The target is fructose-6-phosphate aldolase from Bacteroidota, possibly a single domain of it: MYLIKVKGVAKIPDYVQLRDDSFTLLAYFRVDRPDKSLEKIGLGDKLSYIMAIVRDLPFGQIKKIEL

The starting binder is a nanobody (VHH) of 115 residues: QVQLVESGGALVQPGGSLRLSCAASGFTDRLYALRWYRQAPGKEREWVAGMLIPSGLTSYEDSVKGRFTISRDDARNTVYLQMNSLKPEDTAVYYCNVDSYNGYWGQGTQVTVSS

The site spans several target strands and the loop from Asp21 to Leu25. Binder Leu52, Leu57 and Ser59 gather around target Phe23, while binder Trp47 rests on Ser22 and binder Asp99 forms a salt bridge with Arg19. Numbering is sequential along each chain and follows no antibody scheme.

Each trial modifies the best design so far, called the reference. All structures and outcomes are predictions, with no experimental data behind them.

## Trial 1: position 55

Binder Ser55, in CDR2, only grazes target Ile62. When p.Ser55Phe is applied, binding is predicted to strengthen. The new ring lies against target Ile4, Gly60, Gln61 and Ile62, probably burying nonpolar surface that serine cannot cover. Although binder Arg30 loses its hydrogen bond to the target Lys7 backbone, this variant becomes the reference.

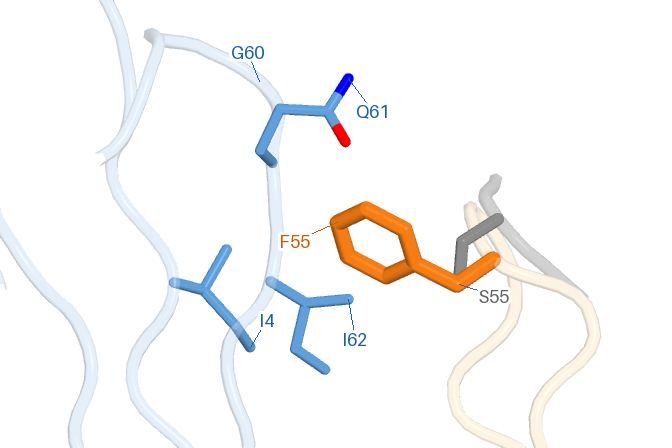
Here p.Ser55Phe is shown with the old side chain gray, the new one orange, and target Ile4, Gly60, Gln61 and Ile62 blue. Each close-up shows one of several predicted models, with close polar atoms joined by dashes; the description keeps to bonds found in a majority of the models.

## Trial 2: position 31

Binder Leu31, in CDR1, lightly contacts target Val6, Gln17 and Arg19. The substitution p.Leu31Asp is predicted to be unfavorable for binding. Aspartate merely brushes target Tyr15 and Gln17, and its charge may be poorly accommodated beside nonpolar strand residues.

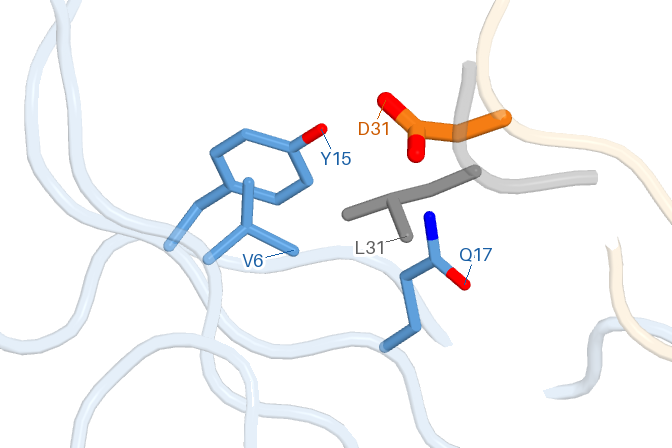
The substitution p.Leu31Asp appears beside target Val6, Tyr15 and Gln17.

## Trial 3: positions 32 and 52

Binder Tyr32 grazes target Arg19, and Leu52 packs against target Ile4, Arg19 and Phe23. Two changes are made, p.Tyr32Val and p.Leu52Ile, and the computed outcome is a decline in binding. Both positions keep their partners, and the binder Leu31 backbone gains a hydrogen bond to target Gln17, so the contacts do not explain the result.

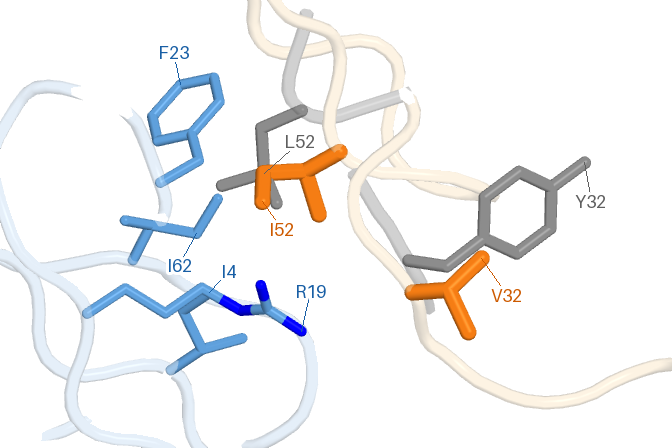
Target Ile4, Arg19 and Phe23 are drawn with p.Tyr32Val and p.Leu52Ile.

## Trial 4: positions 35 and 52

Binder Arg35 skims target Ser22, Phe23 and Thr24, while Leu52 rests on Ile4, Arg19 and Phe23. With p.Arg35Asn and p.Leu52Pro, the modelled complex seems much more loosely bound. No reliable binding geometry emerges. Proline may distort CDR2, but the two effects cannot be separated.

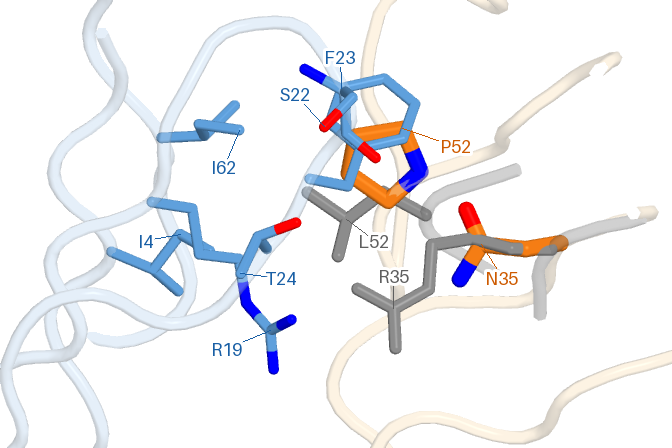
The p.Arg35Asn and p.Leu52Pro variant is overlaid on the reference pose near target Arg19, Ser22, Phe23 and Thr24.

## Trial 5: position 52

Binder Leu52 sits against target Ile4, Arg19 and Phe23. If the binder takes on p.Leu52Phe alone, its engagement is expected to be impaired. The variant cannot be placed with confidence. Since phenylalanine is also hydrophobic, shape probably matters here.

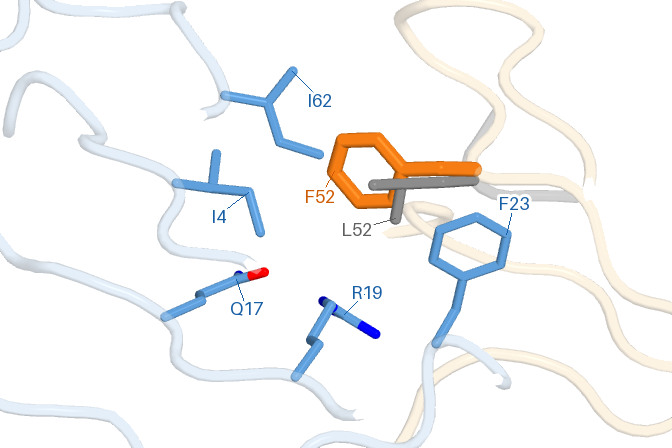
This view shows p.Leu52Phe with target Ile4, Arg19 and Phe23.

## Trial 6: position 33

Binder Ala33, in CDR1, just reaches target Arg19 and Phe23. When p.Ala33Phe is applied, predicted binding weakens sharply. The binder's placement becomes uncertain, perhaps because a ring cannot fit where a methyl group already meets the target.

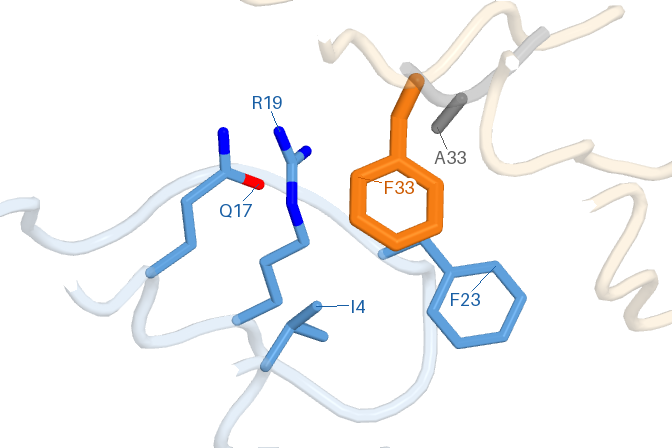
Target Arg19 and Phe23 appear alongside p.Ala33Phe.

## Trial 7: position 50

Binder Gly50, in CDR2, makes marginal contact with target Phe23. The substitution p.Gly50Tyr is computed to be strongly unfavorable for binding. No dependable pose is found. The absence of a side chain may be what leaves room for the target loop.

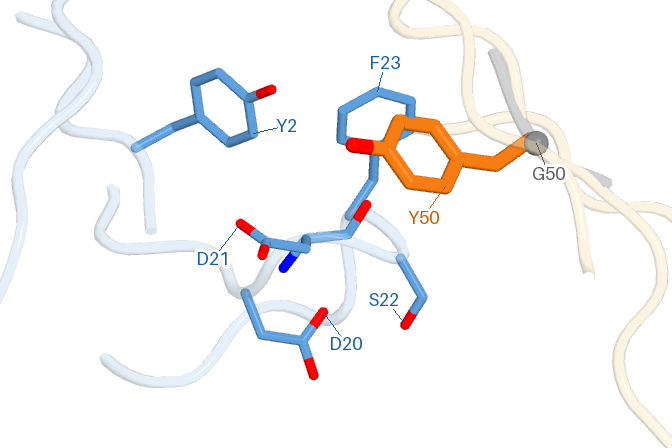
The p.Gly50Tyr variant is superimposed on the reference pose beside target Asp21, Ser22 and Phe23.

## Trial 8: positions 32 and 33

Binder Tyr32 and Ala33 both brush target Arg19, and Ala33 also reaches Phe23. The binder receives p.Tyr32Pro and p.Ala33Pro, and the predicted outcome is a steep decline in binding. The new contacts are uncertain. Consecutive prolines restrict the backbone and remove amide hydrogens, which could deform CDR1.

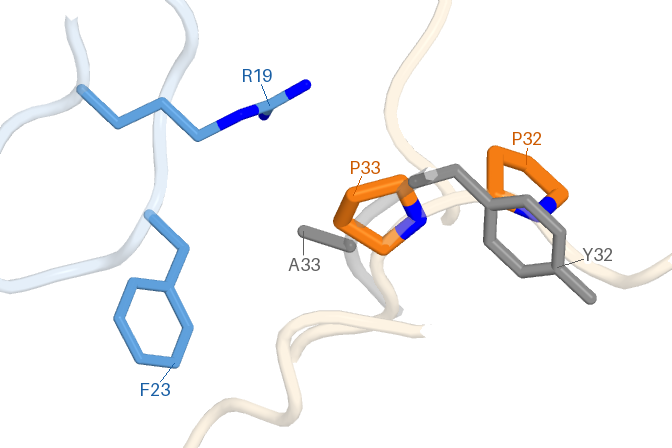
The pair p.Tyr32Pro and p.Ala33Pro is drawn with target Arg19 and Phe23.

## Trial 9: position 52

The reference still holds Leu52 against target Ile4, Arg19 and Phe23. With p.Leu52Tyr, the modelled complex seems more loosely bound. As with phenylalanine, the pose is unresolved, suggesting that a flat ring suits this space less well than leucine.

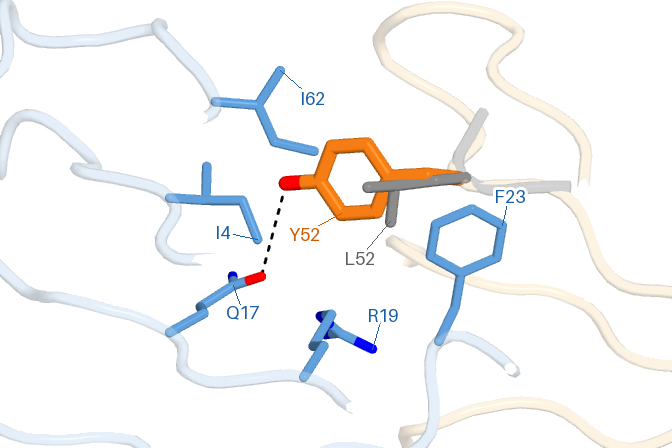
Here p.Leu52Tyr appears with target Ile4, Gln17, Arg19 and Phe23.

## Trial 10: positions 31 and 103

Binder Leu31 grazes target Val6, Gln17 and Arg19, while Gly103, in CDR3, has no lasting target contact. If the binder takes on p.Leu31Tyr and p.Gly103Glu, its engagement is predicted to be greatly enhanced.

Tyr31 packs against target Ile4 and Val6, and its backbone hydrogen-bonds to Gln17. Binder Arg30 meets target Val9 and regains its bond to the Lys7 backbone, and binder Arg35 bonds to the Ser22 backbone. Glu103 finds no steady partner, so the contacts point toward the ring covering nonpolar surface, although neither substitution is tested alone. Both enter the reference.

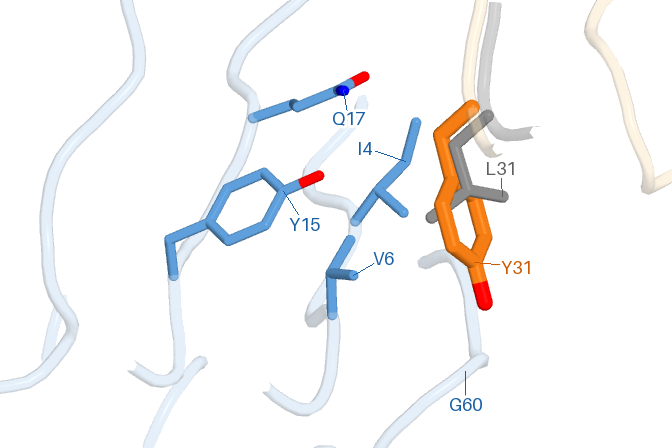
The substitution p.Leu31Tyr is shown with target Ile4, Val6 and Gln17.

## Trial 11: positions 52 and 100

Binder Leu52 leans on target Ile4, Arg19 and Phe23, and Ser100, in CDR3, skims Arg19 and Leu25. When p.Leu52Ser and p.Ser100Gly are applied, binding is expected to weaken greatly.

Gly100 keeps its light contacts, but Ser52 retains only Phe23. Binder Leu57 picks up target Ile62, while binder Tyr101 loses Tyr15 and binder Arg35 loses its bond to Ser22. Small, polar serine plausibly leaves leucine's space underfilled.

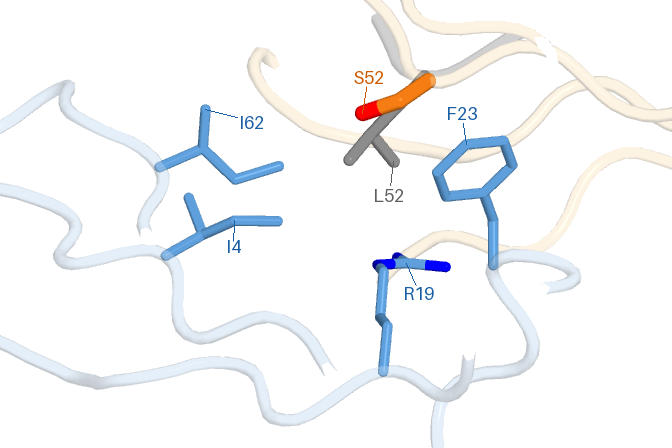
Target Ile4, Arg19 and Phe23 are drawn around p.Leu52Ser.

## Trial 12: positions 54 and 99

Binder Pro54, in CDR2, has no steady target contact. Asp99, in CDR3, holds target Arg19 through a salt bridge and a backbone hydrogen bond, and also bonds to the Leu25 backbone. The changes are p.Pro54Ala and p.Asp99Asn, and the computed outcome is an improvement in binding.

Ala54 likewise lacks a stable partner. Asn99 trades the salt bridge for a hydrogen bond, keeps the other bonds and packs against target Thr24. The binder Tyr31 backbone now bonds to Arg19, and binder Tyr101 gains Gln17 and Leu25. This wider network may outweigh binder Arg30 releasing Lys7 and Val9, and Leu52 releasing Ile4. Both substitutions are carried forward, their separate contributions unknown.

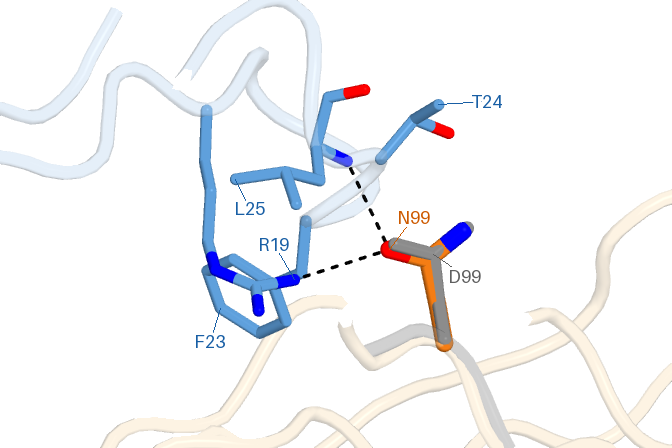
This view shows p.Asp99Asn with target Arg19, Thr24 and Leu25.

## Trial 13: positions 31 and 52

Binder Tyr31 covers target Ile4 and Val6, with backbone bonds to Gln17 and Arg19, and Leu52 now rests on Arg19 and Phe23. Together, p.Tyr31Phe and p.Leu52Trp are predicted to be highly unfavorable for binding.

Phe31 preserves its contacts, Trp52 adds target Tyr2, Ile4 and Ile62, and binder Phe55 loses Gln61. More contacts need not mean a better fit: the indole may crowd its neighbors, though the missing hydroxyl at position 31 could also matter.

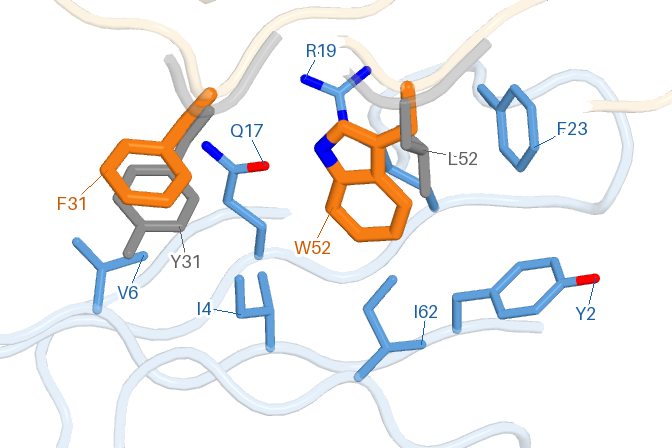
Target Ile4, Val6, Arg19 and Phe23 accompany p.Tyr31Phe and p.Leu52Trp.

## Trial 14: position 100

Binder Ser100 lightly touches target Arg19 and Leu25. With p.Ser100Gly, the modelled complex seems about as tightly bound, and the reference stays. Glycine keeps both light contacts, although a few others lapse, including binder Tyr101's hydrogen bond to target Tyr15. This suggests that p.Leu52Ser drives the decline in trial 11, albeit on a different reference.

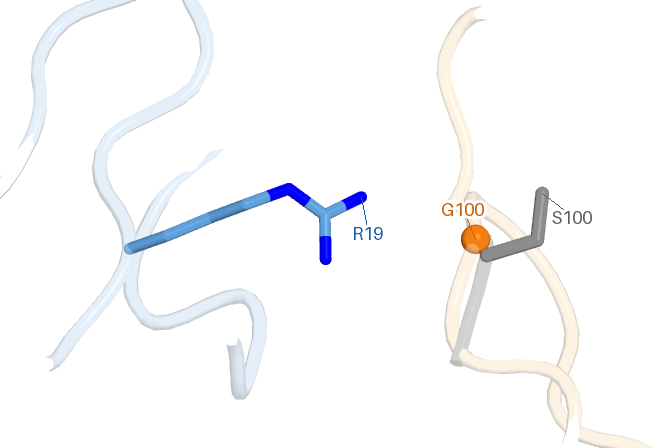
The substitution p.Ser100Gly appears beside target Arg19.

## Trial 15: positions 30 and 100

Binder Arg30, in CDR1, now lacks a steady target partner, and Ser100 brushes target Arg19 and Leu25. If the binder takes on p.Arg30Ile and p.Ser100Gly, its engagement is expected to be roughly preserved. Ile30 also finds no partner and Gly100 behaves as before, so the arginine seems dispensable here. Neither substitution is kept.

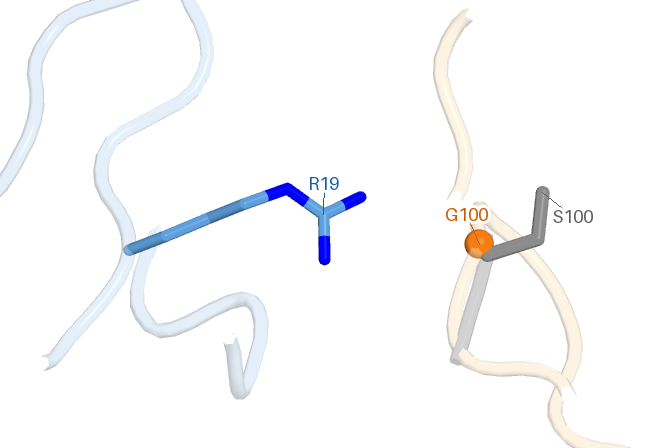
Target Arg19 is drawn with this variant's p.Ser100Gly.

## Trial 16: positions 52 and 55

Binder Leu52 contacts target Arg19 and Phe23, and Phe55 covers Ile4, Gly60, Gln61 and Ile62. When p.Leu52Tyr and p.Phe55Met are applied, predicted binding weakens. Tyr52 adds target Ile4 and a hydrogen bond to Gln17, while Met55 loses Ile4. Tyrosine alone is unfavorable in trial 9, so methionine is not necessarily the cause.

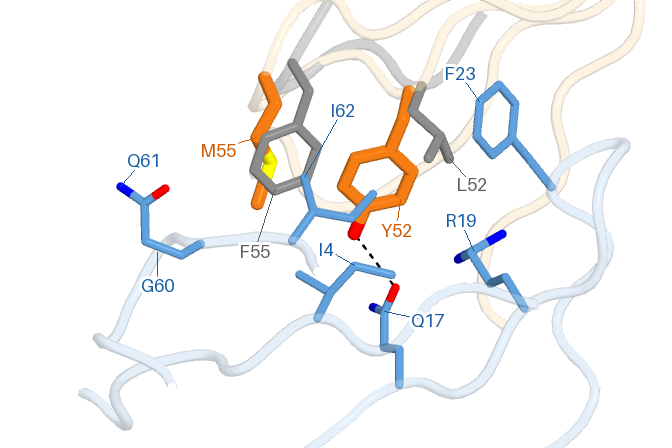
The pair p.Leu52Tyr and p.Phe55Met is shown with target Ile4, Gln17, Phe23 and Ile62.

## Trial 17: positions 99 and 101

Binder Asn99 bonds to target Arg19 and Leu25 and rests on Thr24. Binder Tyr101 bonds to target Tyr15 and Gln17 and packs against Tyr15, Leu25 and Tyr28. Combining p.Asn99Tyr and p.Tyr101Arg is computed to be about neutral for binding, so the reference stands.

Tyr99 keeps the backbone bond to Arg19 and lies against Thr24 and Leu25, while Arg101 retains only Tyr28. New packing, including binder Arg35 against target Phe23, may offset the lost hydrogen bonds.

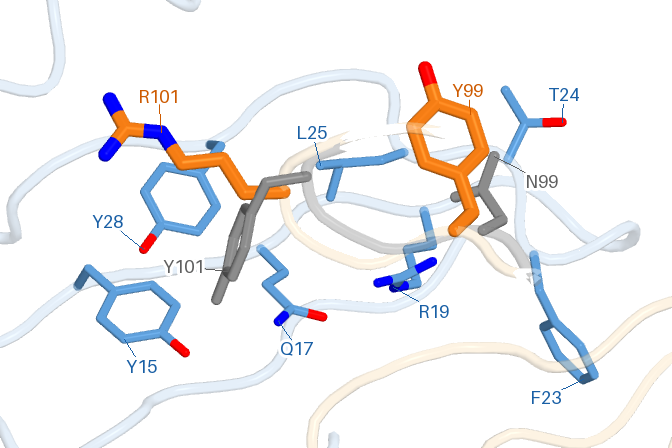
Target Tyr15, Arg19, Leu25 and Tyr28 appear with p.Asn99Tyr and p.Tyr101Arg.

## Trial 18: positions 57 and 99

Binder Leu57, in CDR2, packs against target Tyr2 and Phe23, and Asn99 engages Arg19, Thr24 and Leu25. The binder receives p.Leu57Asn and p.Asn99Tyr, and the predicted outcome is a decline in binding. Tyr99 sits as in trial 17, but Asn57 only skims target Tyr2, Phe23 and Ile62. Lost hydrophobic packing is a likely cause, though position 57 is not changed alone.

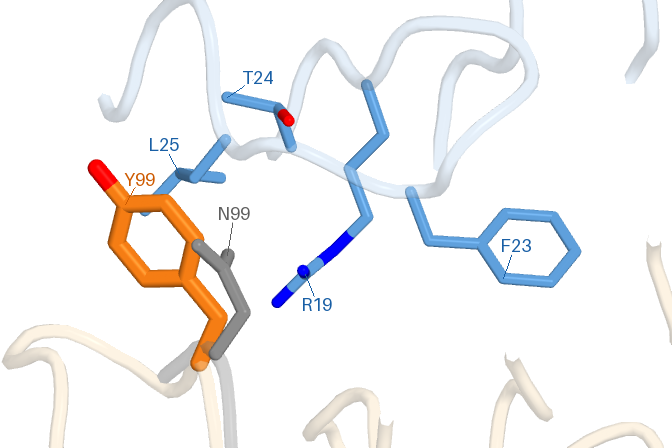
Here p.Asn99Tyr is drawn with target Arg19, Thr24 and Leu25.

## Trial 19: positions 55 and 99

Binder Phe55 covers target Ile4 and Gly60 through Ile62, while Asn99 contacts Arg19, Thr24 and Leu25. With p.Phe55Trp and p.Asn99Asp, the modelled complex seems more loosely bound.

Trp55 meets target Ile4, Val6 and Ile62 and bonds to the Gly60 backbone, and Asp99 restores the salt bridge. However, binder Tyr31 loses Ile4 and its bond to Arg19. The larger ring may compete with Tyr31, or the restored charge may be costly to bury.

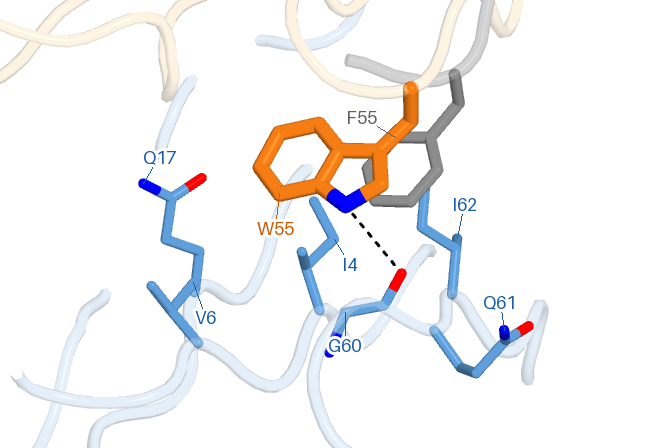
This view shows p.Phe55Trp with target Ile4, Val6, Gly60 and Ile62.

## The resulting design

The best design comes from trial 12 and is predicted to bind far better than the start. It carries p.Leu31Tyr, p.Pro54Ala, p.Ser55Phe, p.Asp99Asn and p.Gly103Glu: QVQLVESGGALVQPGGSLRLSCAASGFTDRYYALRWYRQAPGKEREWVAGMLIAFGLTSYEDSVKGRFTISRDDARNTVYLQMNSLKPEDTAVYYCNVNSYNEYWGQGTQVTVSS

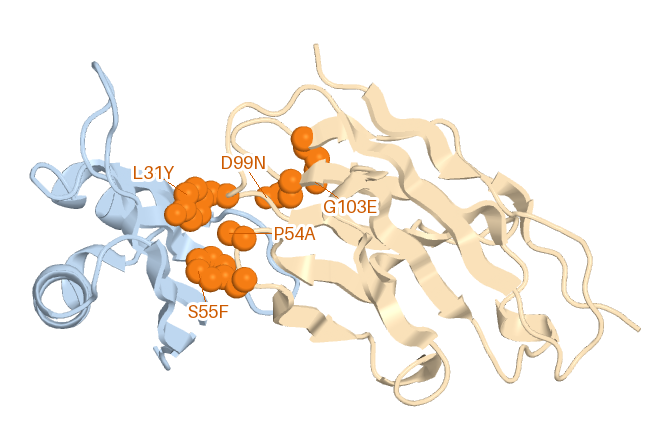
The whole complex is shown with the target pale blue, the binder pale orange and the changed side chains as orange spheres.

The predictions favor a binder that covers the target's nonpolar strand surface around Ile4, Val6 and Ile62 with single aromatic rings, as Tyr31 and Phe55 do. Around target Phe23, they favor leucines at binder positions 52 and 57 and very small residues at 33 and 50. Binder Arg35, Trp47 and Ser59 hold the target loop, while Asn99 and Tyr101 supply hydrogen bonds and packing around target Tyr15, Gln17, Arg19 and Leu25. A salt bridge to Arg19 appears unnecessary, and binder positions 30 and 100, along with the 99 and 101 pair, tolerate some change.

The predictions argue against aspartate at binder position 31, bulky rings at 33 or 50, and paired prolines in CDR1. Most consistently, they favor keeping Leu52, since every variant that replaces it, whether with a smaller, larger or differently branched residue, is expected to bind less well.